Researcher: The target is a putative pre-16S rRNA nuclease from Thioalkalivibrio: MRLMAFDYGRRRIGIAVGDGLTGRARGLVTLATNHPGLQERLRVLVAEWRPEAFVVGWPTRDDGQPTALGPAIRGFGEALGREFGLPVYWADERLSSHLGRERIRRRGRDPGLDAHAAAVILEGWLTENTRNA

The starting design is a 94-residue minibinder: SDLYEEFFEALAKAKSIDDMLDAAEKFRDEFKKHADLGKKRNKEILKIVEEFIKALEAVRKKARKKGFDEDEIWEALGDPQVDFVRKMFKALDQ

Modelled complex:
């Protein structure tokens, strides 16, 4: 199962690809969130990789409250699902391992988040959601 | 190979145009040194990487001349990155 994962931020989106059979993910690109051509860039990447599902990182504060970015992340993921007709999975910190919490802390302190962070999100999600592979 | 893995990981972690250029130039130089450039696929890969380097250099030159801020730089890097990935995945899938 081919997957595409997103680490959505105010200024940048990290994008990774991975395979549910191997459980491996790779950072692909980092793009500007607010670029007017973002949608067309996503179409090119989806057409080339042909993912069967999306994984969108869902940061949660240490106290369990949603971040201010939560509505934007939800809207982005829902638009992805509608645009491409594919299922969207949410990588929730509360359901993820220690790795998911580490990623969220790093993102908040490293404004230069990269495609590598999206790969970490996807590998964490695969670990929690592909018990048998 | 290890060379491809190192290249893609360096690109995934890149924080700047210079980081991307360093990764691509290192790959180009090592690839030229070790790859059989008589093979069509390897010629194509080299061409894709050299075009990527040229596109990044053009973005860097424009960014320096016009004084781009970080948002403008990443906006300008979008098309070069997508073009590179599309071409490389197609070449490697063969």
């Amino acid at each position: 199962m081919r997957l595409m994962a997103f680490d959505y931020g105010r200024r940048r989106i990290g994008i990774a690809v991975g395979d549910g059979l191997t459980g491996r993910a790779r950072g692909l690109v980092t793009l500007a969130t607010n670029h007017p051509g973002l949608q067309e860039r996503l179409r090119v990447l989806v057409a080339e990789w042909r993912p069967e599902a999306f994984v969108v990182g869902w940061p949660t504060r240490d106290d369990g409250q949603p971040t201010a970015l939560g509505p934007a992340i939800r809207g982005f993921g829902e638009a992805l699902g509608r645009e491409f007709g594919l299922p969207v999975y949410w990588a929730d910190e509360r359901l993820s391992s220690h790795l998911g919490r580490e990623r969220i802390r790093r993102r908040g302190r490293d404004p230069g988040l990269d495609a590598h962070a999206a790969a970490v999100i996807l590998e964490g999600w695969l670990t929690e959601n592909t018990r048998n592979a | 190979s290890d060379l491809y893995e190192e290249f893609f990981e360096a690109l995934a972690k890149a924080k700047s145009i210079d980081d991307m250029l360093d990764a691509a130039e290192k790959f180009r130089d090592e690839f030229k040194k070790h790859a059989d450039l008589g093979k069509k696929r390897n010629k194509e890969i080299l061409k894709i990487v050299e075009e990527f380097i040229k596109a990044l250099e053009a973005v860097r030159k424009k960014a320096r001349k016009k004084g781009f801020d970080e948002d403008e730089i990443w906006e300008a890097l979008g098309d070069p990155q997508v073009d590179f990935v599309r071409k490389m995945f197609k070449a490697l899938d063969q």

Where do they meet?

Modeller: Binder helix 4 lies along the target strand around V29 and the target helix carrying R41, V44, L45, E48 and W49. Binder helix 1 and the following loop reach target R26, G27 and D114 to H116. All structures and binding effects here are computed, not measured.

Researcher: Q81, in binder helix 4, rests against target V29 and hydrogen-bonds to the backbone of T30. Is Q81L tolerated without loss of affinity?

Modeller: No, predicted affinity falls sharply, and no reliable bound arrangement emerges. Leucine cannot make that hydrogen bond, which probably helps align the helix with the strand.

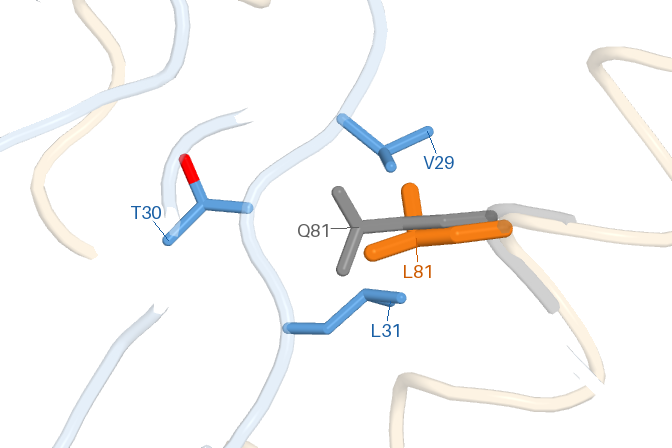
Q81L overlaid on the earlier pose, with the old side chain gray, the new one orange, and target V29, T30 and L31 blue. The close-ups each come from a single predicted structure, whose polar contacts are dashed; a bond that most other predictions lack is treated as absent in the text.

Researcher: Binder D71, in helix 4, forms a salt bridge with target R11. What's the effect of D71E on binding?

Modeller: Strongly negative in the prediction, with no dependable placement. The charge is unchanged, so glutamate's extra length may be the problem.

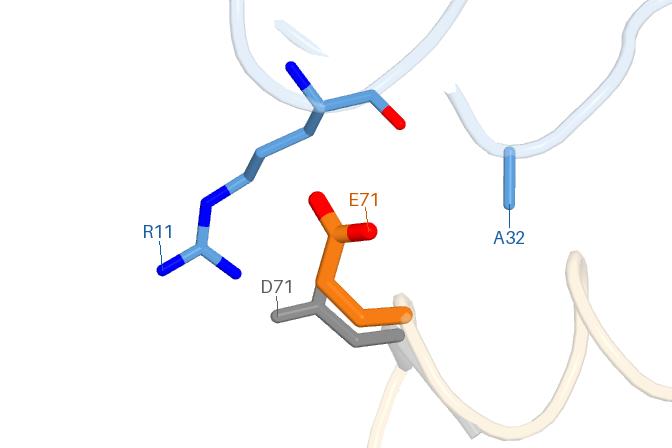
D71E overlaid on the earlier pose, with target R11 and A32.

Researcher: Nearby, binder W74 lies against target R12 and T30. Is W74F an upgrade or a downgrade?

Modeller: A predicted downgrade. Phenylalanine keeps both partners, and binder D93 gains a salt bridge with target R50, but the smaller ring probably covers this patch less fully.

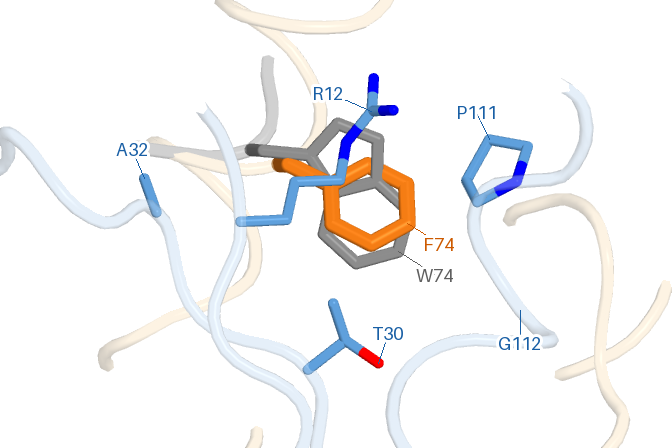
W74F with target R12, T30 and A32.

Researcher: Binder V85, in helix 4, touches target L28 and V29. Verdict on V85K?

Modeller: Highly detrimental to modelled binding, leaving the complex uncertain. Burying a charge against these nonpolar residues is likely costly.

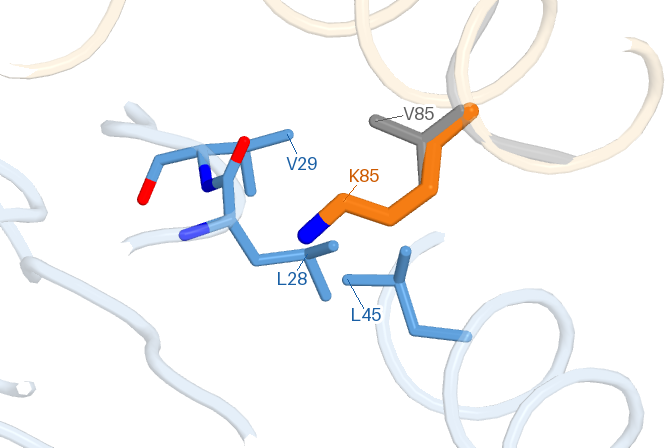
V85K overlaid on the earlier pose, with target L28, V29 and L45.

Researcher: A12, in binder helix 1, nestles against target G27, A115 and H116, sharing a backbone hydrogen bond with H116. Is A12R tolerated?

Modeller: No, much of the predicted affinity is lost, and the binder has no convincing placement. Arginine probably cannot fit where the backbones approach so closely.

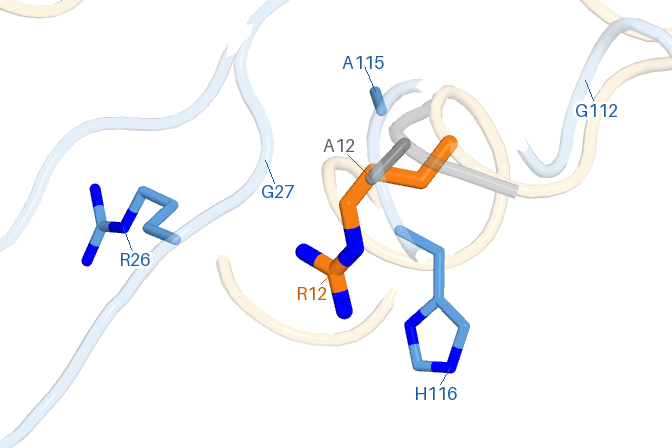
A12R with target G27, A115 and H116.

Researcher: Back to binder V85, beside target L28 and V29. What's the effect of V85L?

Modeller: Neutral, as modelled. Leucine keeps those contacts and reaches target L45, but binder F8 loses target R26, and binder A12 and K13 no longer rest on target H116. Gains and losses may cancel, and valine stays.

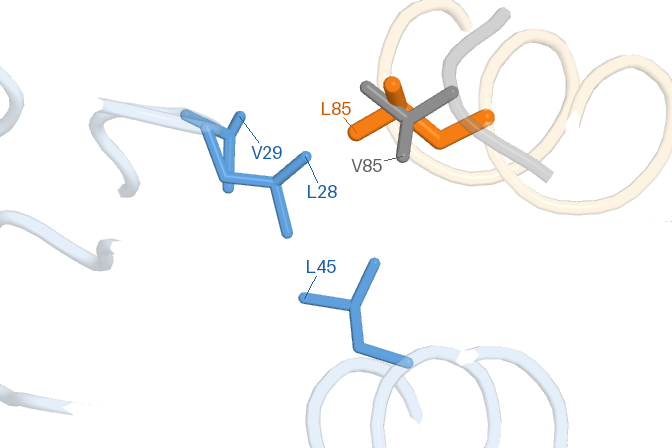
V85L with target L28, V29 and L45.

Researcher: Is W74D, replacing the binder ring that covers target R12 and T30, an upgrade or a downgrade?

Modeller: A downgrade in computed binding. Aspartate forms a salt bridge with R12, and binder E70 gains one with target R11, but the T30 contact goes. Both replacements suggest that tryptophan's broad surface matters here.

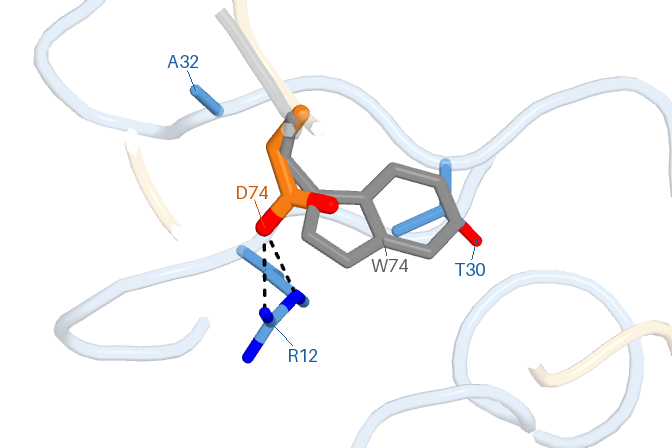
W74D with target R12, T30 and A32.

Researcher: Binder A14, in the loop after helix 1, has no consistent target contact. Verdict on A14H?

Modeller: Predicted to be detrimental. Histidine finds no partner either, while binder A12 loses its packing against target H116. The larger residue may disturb the neighbouring helix end.

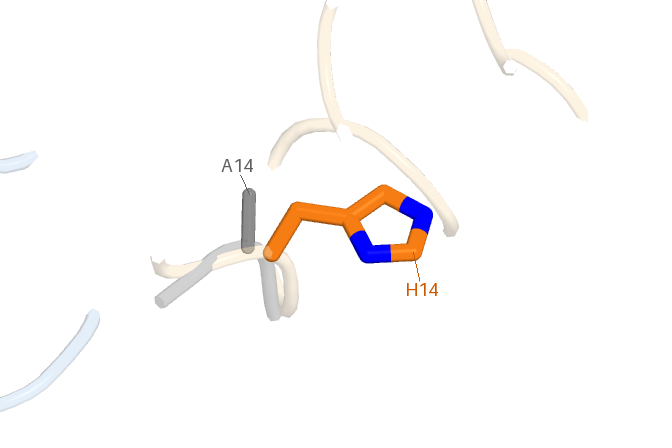
A14H, with no target residue close enough to draw.

Researcher: Y4, in binder helix 1, also lacks a lasting target contact. Is Y4V tolerated?

Modeller: Yes, and predicted affinity even improves, making this mutant the best design so far. Valine does not engage the target either, so the contacts don't explain the gain.

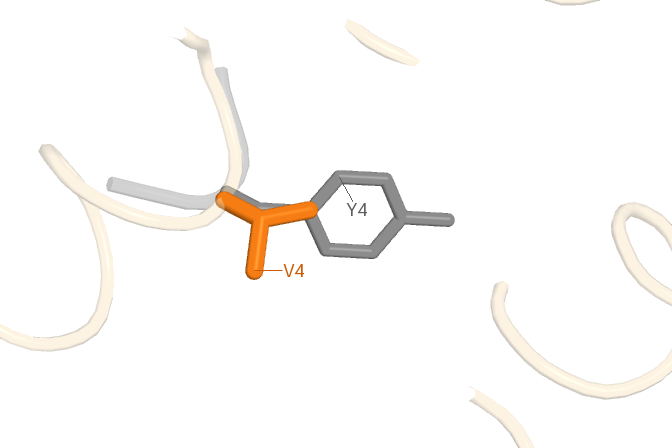
Y4V, with no target residue close enough to draw.

Researcher: In that design, V82 of binder helix 4 sits against target R41, V44 and L45. What's the effect of V82E?

Modeller: Strongly negative for predicted binding, with no trustworthy complex. Even with R41 nearby, a carboxylate probably pays too much to shed water beside V44 and L45.

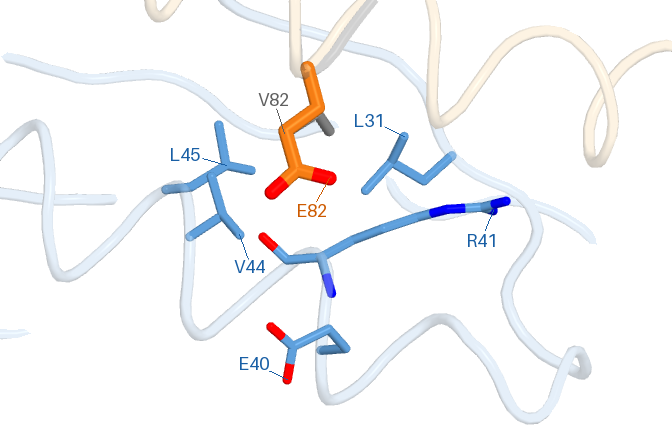
V82E overlaid on the earlier pose, with target R41, V44 and L45.

Researcher: Binder A12 adjoins target G27, A115 and H116. Is A12D an upgrade or a downgrade?

Modeller: A large predicted downgrade, without a settled binding position. Both charges fare poorly here, suggesting a tight space suited to a small, uncharged residue.

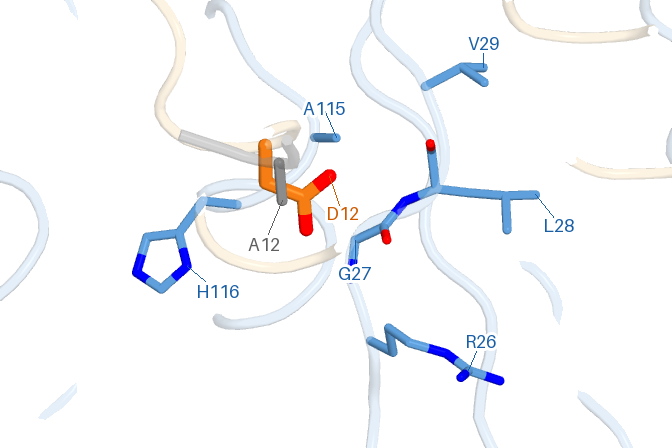
A12D overlaid on the earlier pose, with target G27, A115 and H116.

Researcher: E75, in binder helix 4, touches and hydrogen-bonds to target H35, and makes a salt bridge and a backbone hydrogen bond with target R41. Verdict on E75G?

Modeller: Beneficial in the prediction, so it joins Y4V in the best design so far. Only the backbone bond to R41 remains. Lost contacts don't explain an improvement, though removing the side chain might let the helix settle more comfortably.

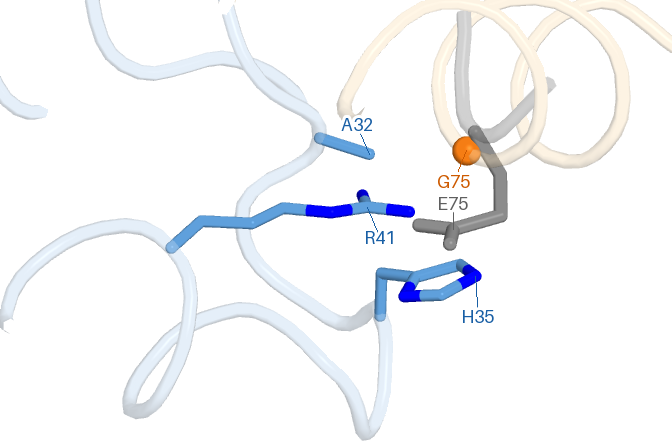
E75G with target A32, H35 and R41.

Researcher: Further along that helix, binder R86 leans on target E48. Is R86K tolerated?

Modeller: Yes, with predicted affinity about unchanged. Lysine keeps the contact and the positive charge, which probably suffices. The change is not kept.

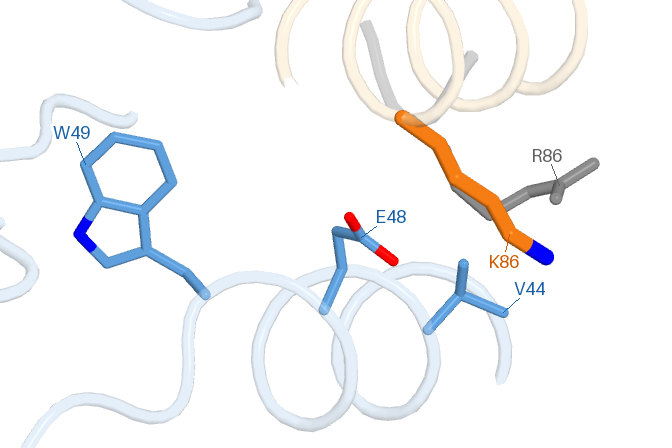
R86K with target V44, E48 and W49.

Researcher: E5, in binder helix 1, only grazes target R26. What's the effect of E5Q?

Modeller: Neutral, as computed. Glutamine brushes target R24 instead, and neither contact seems to contribute much. Glutamate stays.

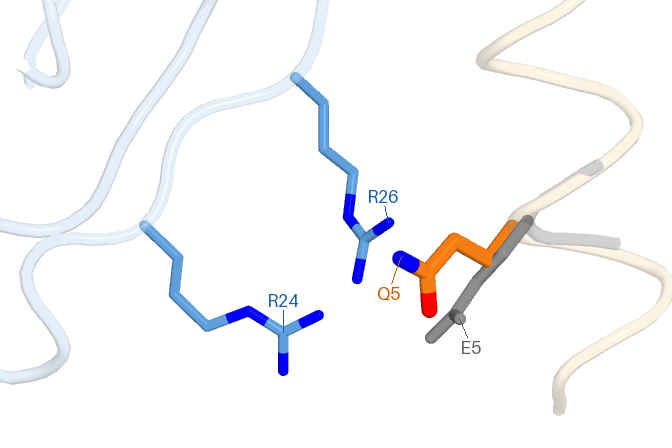
E5Q with target R24 and R26.

Researcher: D79, in binder helix 4, forms a salt bridge with target R41. Is D79P an upgrade or a downgrade?

Modeller: A steep predicted downgrade, with no credible bound arrangement. Proline removes the charge and can distort a helix, and either could be responsible.

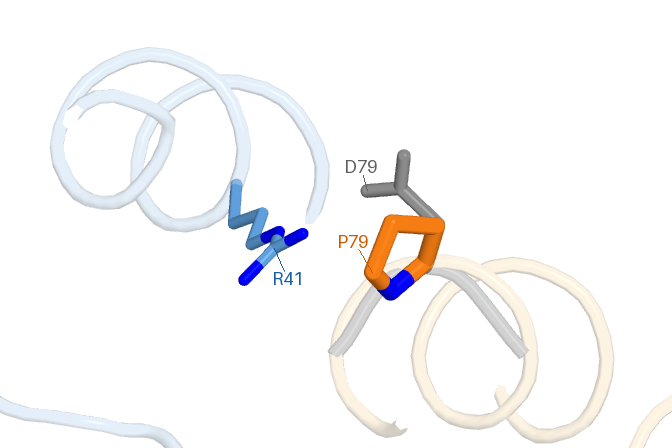
D79P overlaid on the earlier pose, with target R41.

Researcher: Binder F89, in helix 4, contacts target R26, L28 and W49, while binder E6 in helix 1 and L92 in helix 4 have no regular target partner. Verdict on E6D, F89N and L92E together?

Modeller: Beneficial for modelled binding, and all three enter the best design so far. Binder N89 touches target E48 and W49, hydrogen-bonding to E48. Binder E92 forms a salt bridge with target R26, binder K90 now rests against target E48, and binder D6 has no steady partner. Polar groups may suit this charged edge, but no single change can be credited.

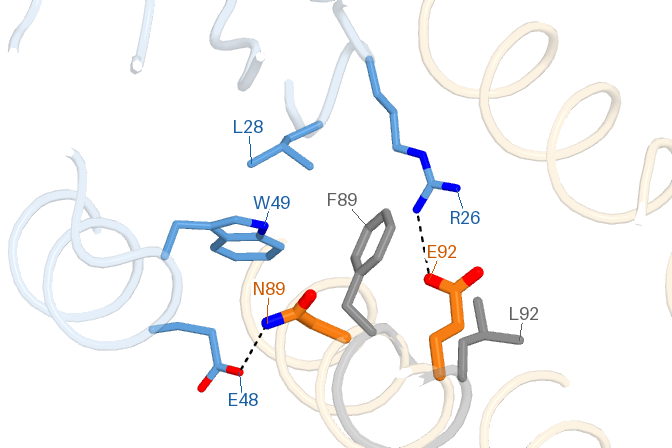
F89N and L92E with target R26, L28, E48 and W49.

Researcher: Binder F8, in helix 1, touches target R26. Binder V85 now meets target V29 and W49, and binder N89 meets target E48 and W49. Are F8Q, V85Y and N89R tolerated together?

Modeller: No, predicted affinity drops. The glutamine only skims target R26 and G27, and the tyrosine shifts to target L28, L45 and E48. The arginine touches target W49 and hydrogen-bonds to the E48 backbone. Binder E5 and E92 lose salt bridges with target R26, and binder K90 loses its packing on target E48. Added bulk may displace helix 4, but the changes cannot be separated.

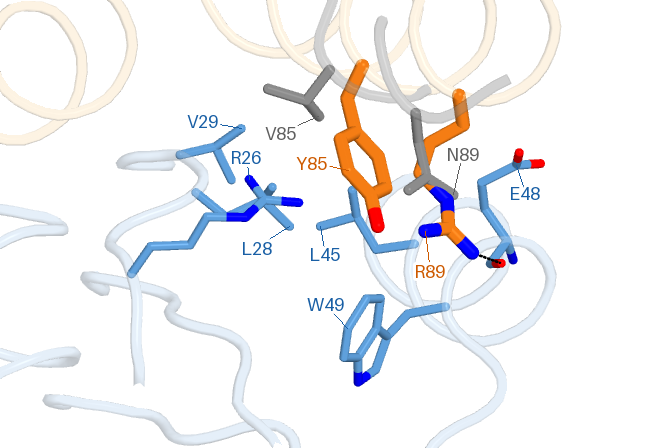
V85Y and N89R with target R26, L28, V29, L45, E48 and W49.

Researcher: K13, ending binder helix 1, lies against target H116. What's the effect of K13T?

Modeller: Predicted to be neutral. Threonine keeps that contact, so the charge seems dispensable. Lysine stays.

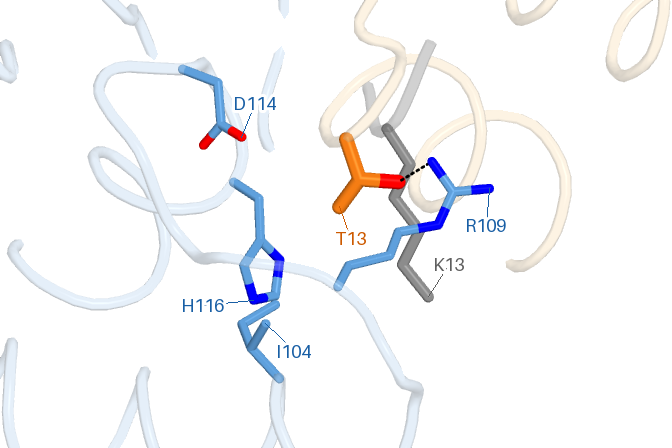
K13T with target D114 and H116.

Researcher: Binder N89 touches target E48 and W49 and hydrogen-bonds to E48. Is N89H an upgrade or a downgrade?

Modeller: Neither; a sideways move in predicted binding. Histidine reproduces those contacts, apparently serving equally well as a hydrogen-bond donor. Asparagine stays.

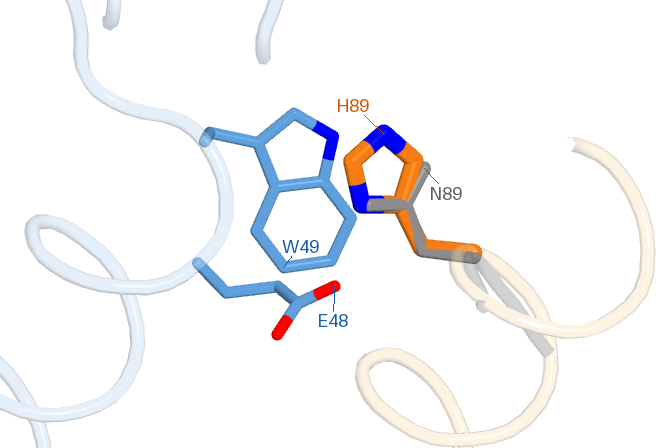
N89H with target E48 and W49.

Researcher: Which design is best overall?

Modeller: The one carrying Y4V, E6D, E75G, F89N and L92E. Its predicted binding is far better than the starting design's, and its interface is modelled with confidence: SDLVEDFFEALAKAKSIDDMLDAAEKFRDEFKKHADLGKKRNKEILKIVEEFIKALEAVRKKARKKGFDEDEIWGALGDPQVDFVRKMNKAEDQ

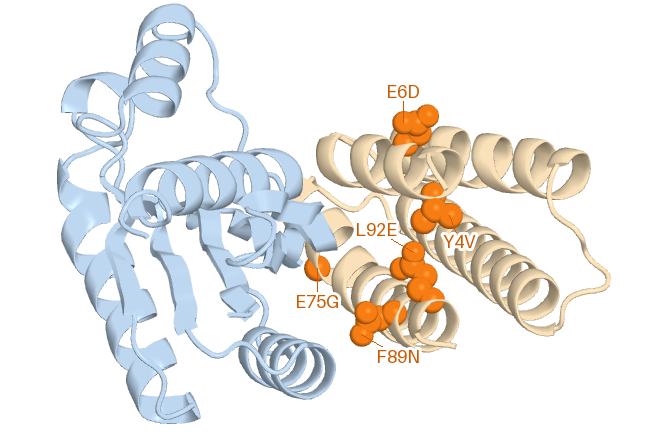
The final complex, with the target pale blue, the binder pale orange, and side chains that differ from the start as orange spheres.

Researcher: What does this target want from a binder?

Modeller: Along binder helix 4, the predictions favor a broad aromatic at 74 against target R12 and T30, aspartate at 79 facing target R41, and glutamine at 81 bonding to the target backbone. Binder 82 and 85 suit modest nonpolar side chains, covering target V29, V44 and L45. In helix 1, they favor a small residue at 12, whose backbone can reach target H116.

At the edge, they favor a hydrogen-bond donor at binder 89 for target E48 and an acid at binder 92 for target R26, though that gain comes from a combined mutant. Valine at binder 4 and glycine at 75 help for unclear reasons, while 5, 13 and 86 accept the replacements tried.

They disfavor charges at binder 12, 82 and 85, proline at 79, leucine at 81, a longer acid at 71, a smaller residue at 74 and histidine at 14. An added salt bridge alone does not ensure better predicted binding.